# Fitting a nanobody to the helix and strand of a LytTR-type protein

The starting design was a 115-residue nanobody, modelled against a helix and a strand of an HTH LytTR-type domain-containing protein from Paenibacillaceae. Nothing here was measured in a lab: the structures and the effects of mutations were all computed.

Target: MAGLAVQTRDLYEDFEVERDILFFKLGSHGQVSFHGQNYNLKKRMSADEVQTLTRHASFVRLKSDCYVNAGKVSSIEDDRLYFGAKDAKSLTVSKRQQQLVRERMGR

Starting nanobody: EVQLVESGGGLVQTGDSLRLSCAASGSSEPFDIMAWFRQAPGKQRELVARVTSELTELYADFAKVRFTISRDTAKQTVYLQMSSLRPEDTAVYYCAVALNREEYWGQGTQVTVSS

The two are predicted to dock like this:
């Protein structure tokens, strides 16, 4: 009988939007897709919850349906935002979008 | 005593779809979390997806496009809809549920995807 401590921690471990989420995308009917380092979390949210989420200071609006956690951006190269030192995830961004992110990173 | 029965596994071809089911018995309370894991030969067991009683879904990156988790709270049953299957999806798929910080695991169902 294998021990369950790791599986319990994996199953119950929650994410915190500011700490863990790299970017999120808004879908139809209140569905929000949150992108973590190696996972995707999907949650249906009320209009009020979405409004609160999209007003969060940690996130920069890149377009109508995409918000990025500027504090998680590790580099901006070749018109892409990169997250983390070993992270394969990236977002393609325009020059204007890059400027918006740099301003929120304090640069 | 919580018991889990997985079903729906089998042999399919690349590109096929398959739906796994896991019926949980032994509790009248909704499980806090229901989940699918998989283990391929020679690899460590890995999370595929989980869903909470509030219907928040979490996916491993490899699964986020091709797989969909869902649950039927009235039946205490969790499903994994798998589409566009590939040989690399070949594994034993395990159902897992959690209630009151206790985890319970099924015996697994084999999924084999031929090229």
């Amino acid at each position: 009988m294998a021990g369950l401590a790791v599986q319990t921690r994996d199953l119950y471990e929650d994410f915190e939007v500011e700490r863990d989420i790299l970017f999120f995308k808004l879908g139809s009917h209140g569905q929000v897709s949150f992108h973590g380092q190696n996972y995707n979390l999907k949650k249906r949210m009320s209009a009020d919850e979405v409004q609160t989420l999209t007003r969060h200071a940690s996130f920069v609006r890149l377009k109508s349906d995409c918000y990025v956690n500027a504090g998680k951006v590790s580099s901006i190269e070749d018109d892409r935002l990169y997250f983390g030192a070993k992270d394969a995830k990236s977002l393609t961004v325009s020059k204007r979008q890059q400027q918006l992110v740099r301003e929120r990173m304090g640069r | 005593e919580v018991q889990l029965v997985e079903s729906g596994g089998g042999l399919v071809q690349t590109g096929d779809s398959l739906r796994l089911s896991c019926a949980a018995s032994g509790s009248s309370e909704p499980f806090d979390i229901m989940a699918w894991f998989r283990q391929a030969p020679g690899k460590q067991r890995e999370l595929v997806a989980r869903v909470t009683s509030e219907l928040t879904e979490l996916y491993a990156d490899f699964a986020k496009v091709r797989f969909t988790i869902s649950r039927d709270t009235a039946k205490q049953t969790v499903y994994l809809q798998m589409s566009s299957l590939r040989p690399e999806d070949t594994a034993v798929y395990y159902c897992a549920v959690a209630l009151n910080r206790e985890e319970y695991w099924g015996q697994g169902t084999q999924v084999t995807v031929s090229s």

Residues are numbered sequentially along each chain, without an antibody scheme.

On the target's helix, the nanobody gathered around L11 and Y12. Its I33 and A98 touched both, F37 and E103 rested on L11, and D32 and the backbone of residues 99 to 101 hydrogen-bonded to Y12. Along the target's strand, nanobody E57, Y59 and D61 paired backbone to backbone with K42, N40 and N38, respectively.

Each mutant was made from the current lead, the best design up to that point.

## Around the target's L11, Y12 and Y39

There was reason to expect that I33L+L58D made binding much weaker. Nanobody I33 had sat against target L11 and Y12, and L58 against target Y39, but the mutant could not be placed reliably. Putting a charge where leucine had covered an aromatic ring may have been costly, though the two mutations were not separated.

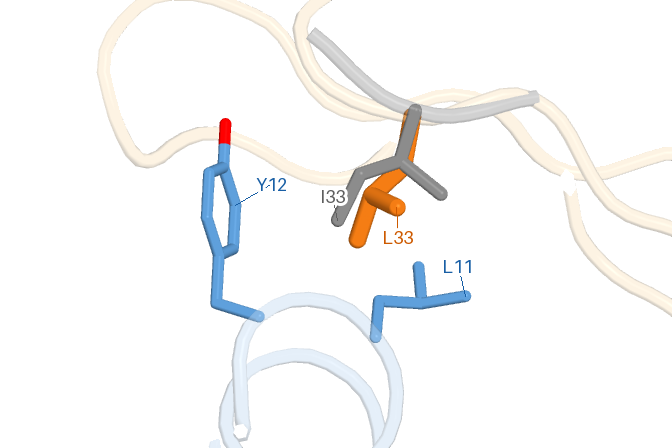
I33L beside target L11 and Y12, with the mutant laid onto the earlier pose, the old side chain gray, the new one orange and target residues blue. In every panel, a dashed line is a polar contact in that particular model; only those that persist from model to model count as bonds in the text.

By the model's reckoning, A98L was a weaker binder than the current lead. The small CDR3 alanine had nestled against target L11 and Y12, and leucine gave no dependable pose. In this arrangement there was probably little room for more bulk.

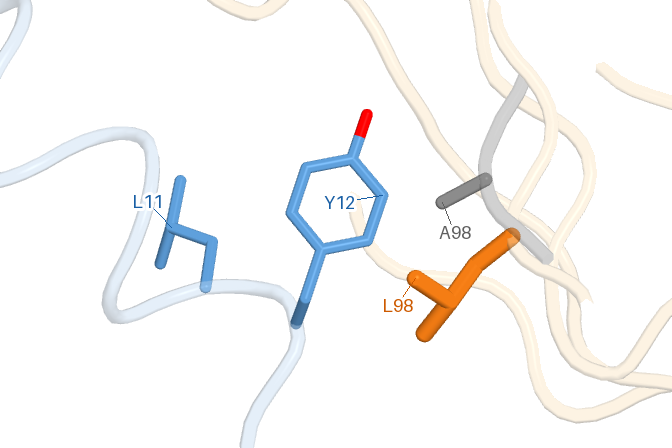
A98L with target L11 and Y12.

With L99T, predicted engagement with the target held about steady. The pose shifted, but threonine kept the hydrogen bond to target Y12. That bond came from the nanobody's backbone, which may explain why the side chain mattered little. The mutation was not kept.

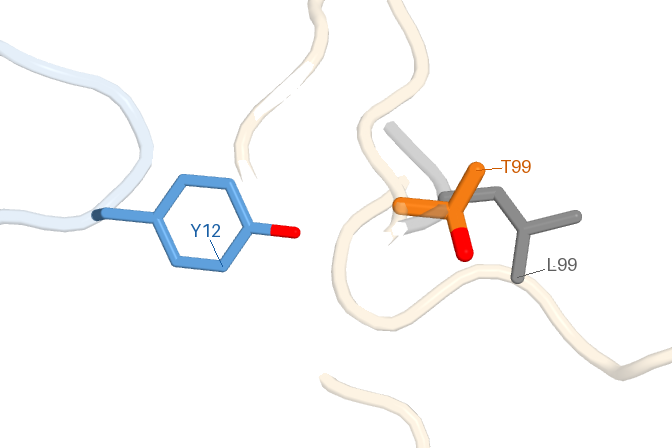
L99T next to target Y12.

R101G+E103Q was computed to be a large impairment. The backbone of nanobody R101 had bonded to target Y12, and E103 had leaned on target L11. Glycine may have loosened CDR3, but there was no trustworthy pose to check this against.

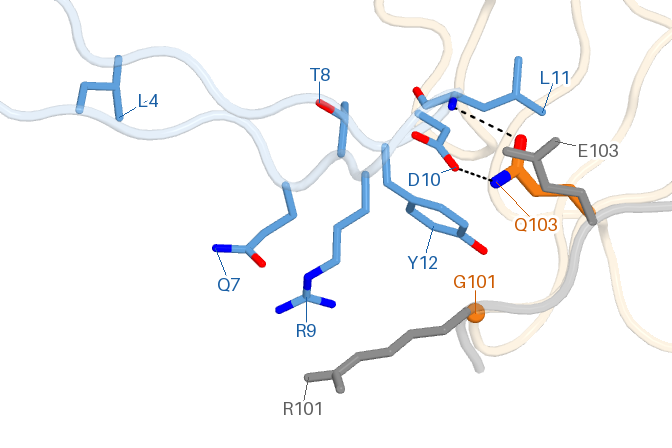
R101G+E103Q with target residues including Q7, L11 and Y12.

Predicted binding after T56E+L58M was reduced. Nanobody T56 and L58 had lain against target L41 and Y39, respectively, and the mutant's placement was uncertain. Longer, more flexible side chains, one of them charged, may have suited this hydrophobic patch less well.

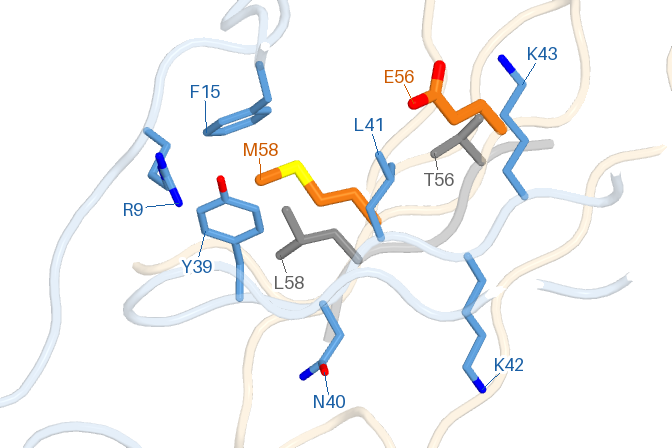
T56E+L58M with target residues including Y39, L41 and K43.

E57D+E103L was expected to weaken binding greatly. Nanobody E57 had paired with the backbone of target K42, while E103 touched target L11. No convincing pose emerged, and the old contacts did not explain so large a drop.

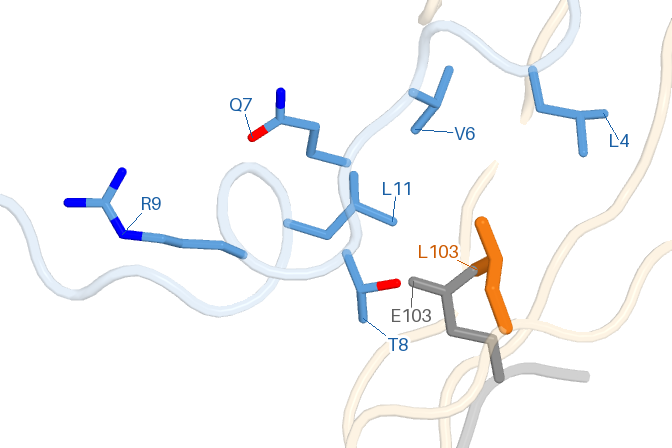
E103L with target residues including L4, Q7 and L11.

The model rated I33V a stronger binder than the starting design, and it became the current lead. Valine, one carbon smaller, stayed on target L11 and let go of Y12, while nanobody L58 picked up target F15. The trim may have let neighboring side chains settle more comfortably.

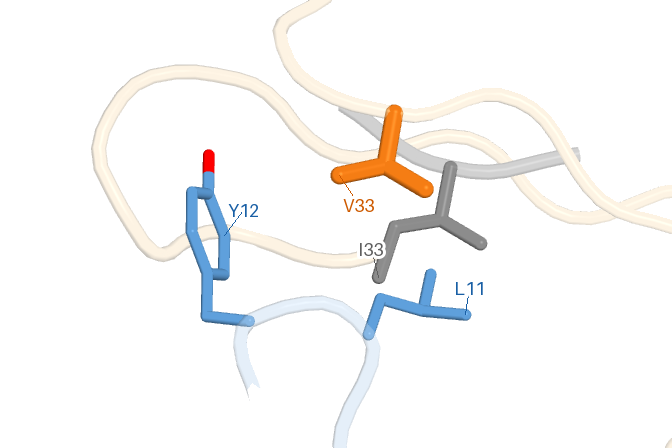
I33V beside target L11 and Y12.

The E54D+E103Q mutant's modelled engagement remained much the same, so neither mutation was carried forward. Nanobody E54 had lacked a steady partner, whereas D54 formed a salt bridge with target K43, and Q103 still touched target L11. Exposed salt bridges often yield little because water competes for both charges. The tolerance of Q103 here also hinted that glycine had been the trouble in R101G+E103Q.

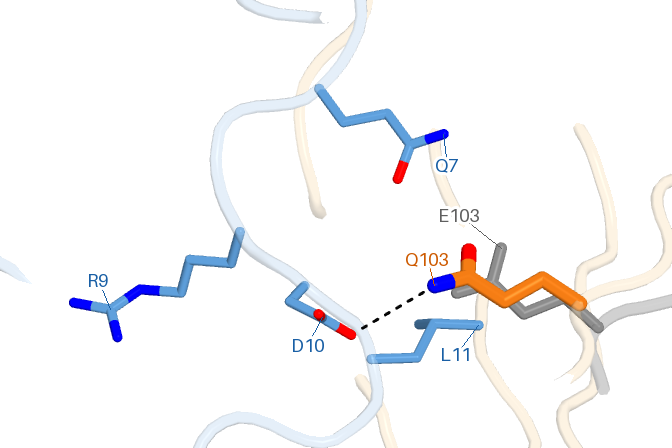
E103Q with target Q7, R9, D10 and L11.

A98V was a severe impairment in the prediction. Nanobody A98 had been touching target Y12, and valine left the complex without a credible pose. Like the earlier leucine, it suggested a tight space while this position faced the tyrosine.

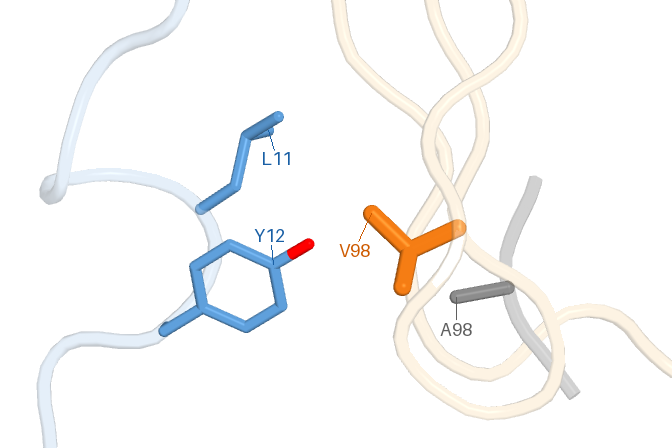
A98V beside target L11 and Y12.

## Along the helix and across to the strand

Binding after R50L+E54D was predicted to improve, making this the current lead. Nanobody R50 had hydrogen-bonded to the backbone of target L11 and E13. L50 instead lay against target T8 and Y12, and D54 again formed a salt bridge with target K43.

The pose shifted too. Nanobody V33 traded target L11 for L4 and Y12, F37 reached target L4, and D32 lost its hold on target Y12. Since E54D had been part of a neutral pair, the likelier explanation was that leucine allowed more hydrophobic contact with the helix, although R50L was never tried alone.

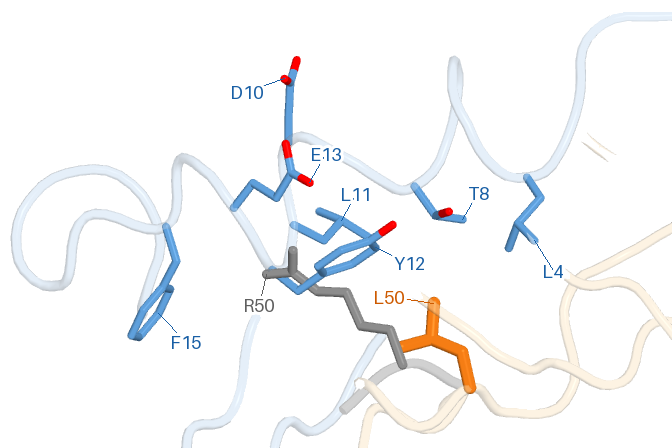
R50L with target residues including T8, L11, Y12 and E13.

There were grounds to expect weaker binding from L58F. The ring kept leucine's contacts with target L11 and Y39 and added Y12 and L41. Elsewhere, however, nanobody V33 lost target L4, D54 lost its salt bridge, and K64 came near the like-charged target K89. The bulky ring may have made its contacts at the expense of the wider fit.

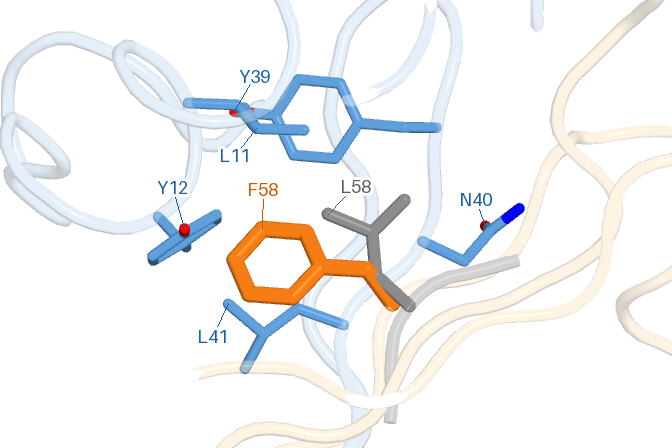
L58F among target L11, Y12, Y39, N40 and L41.

As the model saw it, A98L+E102R bound more strongly than the current lead, and both mutations were kept. Nanobody A98 had by now only grazed target L4, whereas L98 reached L4, A5 and T8. Position 102 had no steady target contact before or after. Nanobody V33 gained target T8 and L47 gained target Q7. V33 and L50 both left target Y12, which D54 now hydrogen-bonded in place of its bridge to target K43.

A98L alone had fared worse in the starting design. The intervening shift in pose plausibly opened a space for leucine, though a contribution from the charge reversal at 102 could not be excluded.

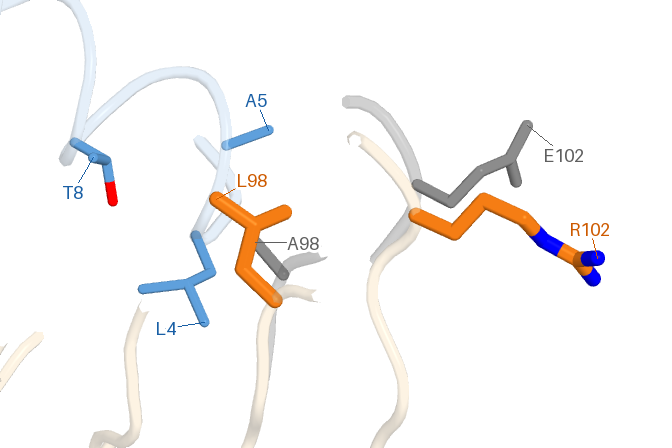
A98L+E102R with target L4, A5 and T8.

## CDR2 and the target's strand

With E57D+L58I+Y59M, predicted engagement intensified, and the triple mutant became the current lead. Nanobody D57 kept the backbone bond to target K42 and added packing and a salt bridge with that lysine. I58 touched target Y12 and L41 as well as L11 and Y39, spanning helix and strand. M59 kept the backbone bond to target N40 but gave up tyrosine's contact with K42, and nanobody T56 gained target K43.

Isoleucine thus reached the same residues as phenylalanine had, without the losses elsewhere, perhaps because it is more compact.

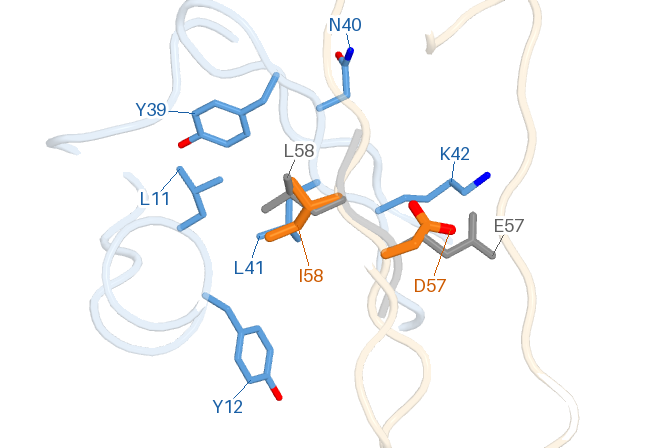
E57D+L58I with target residues including L11, Y12, Y39, L41 and K42.

D57E+I58L came out of the model as a probable impairment. Nanobody E57 retained every kind of contact that D57 had made with target K42, but L58 lost target Y12 and L41. This pointed to isoleucine's shape, branched close to the backbone, as the useful feature, although the two reversions were made together.

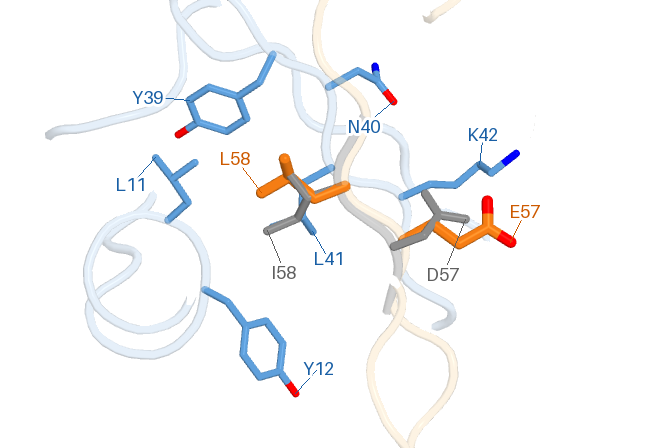
D57E+I58L with target residues including Y12, Y39, L41 and K42.

Computed binding after T56E+I58M+M59H was sharply reduced. Nanobody T56 had contacted target Y12, L41 and K43, I58 had spanned helix and strand, and M59 had paired with target N40. The mutant found no reliable placement. It echoed the earlier T56E+L58M result, suggesting that this patch disfavored at least one of those residues, with the histidine's part unknown.

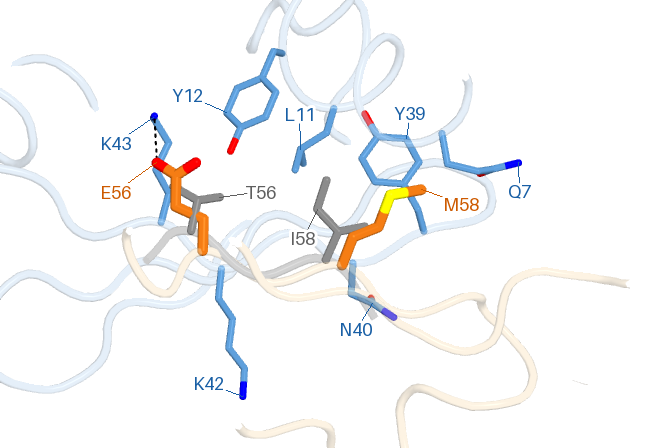
T56E+I58M with target residues including L11, Y12, Y39 and K43.

## The start of the helix and the strand together

D57E+I58F+E103M was expected to make binding far weaker. In the current lead, nanobody D57 held target K42 and I58 sat between helix and strand. E103 lay against target G3, L4 and A5, hydrogen-bonding to the backbone of the latter two. A carboxylate suits the free backbone NH groups at the start of a helix, and methionine is a poor substitute. That loss, or the bulk at 58, may explain why no dependable pose emerged.

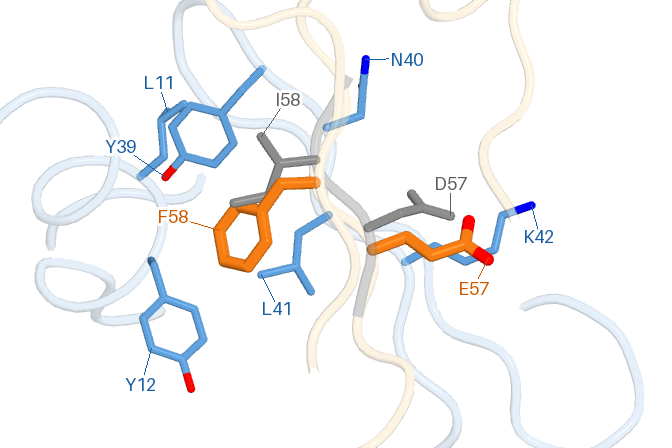
D57E+I58F with target residues including L11, Y12, Y39 and K42.

By the model's estimate, V33Q+M59D+L98F was a much weaker binder than the current lead. The nanobody adopted a different pose. Its V33 and L98 had both covered target L4 and T8, whereas Q33 and F98 sat at target D10 and L11, with Q33 hydrogen-bonding to both. Nanobody D59 lost the backbone pairing with target N40 and only brushed K25. The new polar contacts apparently could not make up for the lost helix packing and strand bond.

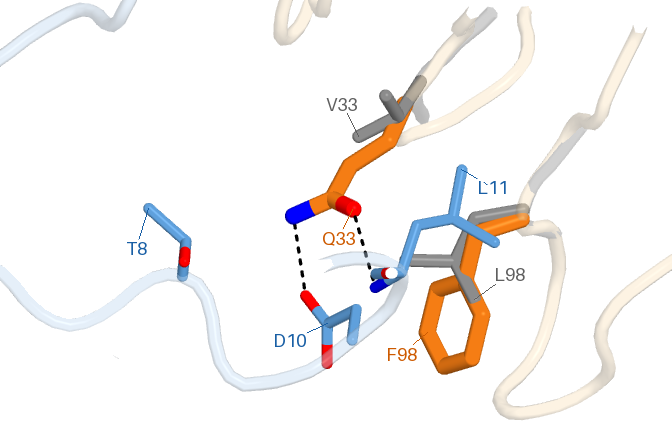
V33Q+L98F with target T8, D10 and L11, the old binder laid onto the new pose.

## The whole interface

The best design carried I33V+R50L+E54D+E57D+L58I+Y59M+A98L+E102R. It was predicted to bind far better than the starting nanobody, with a confidently modelled interface.

Final nanobody: EVQLVESGGGLVQTGDSLRLSCAASGSSEPFDVMAWFRQAPGKQRELVALVTSDLTDIMADFAKVRFTISRDTAKQTVYLQMSSLRPEDTAVYYCAVLLNRREYWGQGTQVTVSS

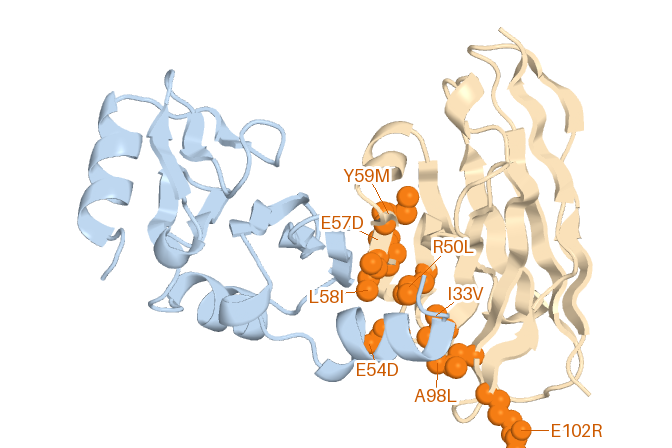
The final complex, with the target pale blue, the nanobody pale orange and side chains that differ from the start as orange spheres.

On the helix, the predictions favored hydrophobic cover for target L4, A5, Q7 and T8, supplied by nanobody V33, A35, F37, L47 and L98. Leucine at 98 was favored only after the pose had shifted with R50L+E54D, and alongside E102R. Acidic side chains served at either end, with nanobody E103 bonding to the helix's opening backbone and D54 to target Y12.

On the strand, they favored backbone pairing from nanobody positions 57, 59 and 61 to target K42, N40 and N38, with acids at 57 and 61 meeting target K42 and K89. Between helix and strand, they preferred the nanobody's compact, branched T56 and I58.

They disfavored phenylalanine at nanobody position 58, and extra bulk at 98 while it faced target Y12. Aspartate or methionine at 58, glutamate at 56, glycine at 101, hydrophobic residues at 103 and the V33Q+M59D+L98F set also look best avoided, though these were predicted to weaken binding only in combinations.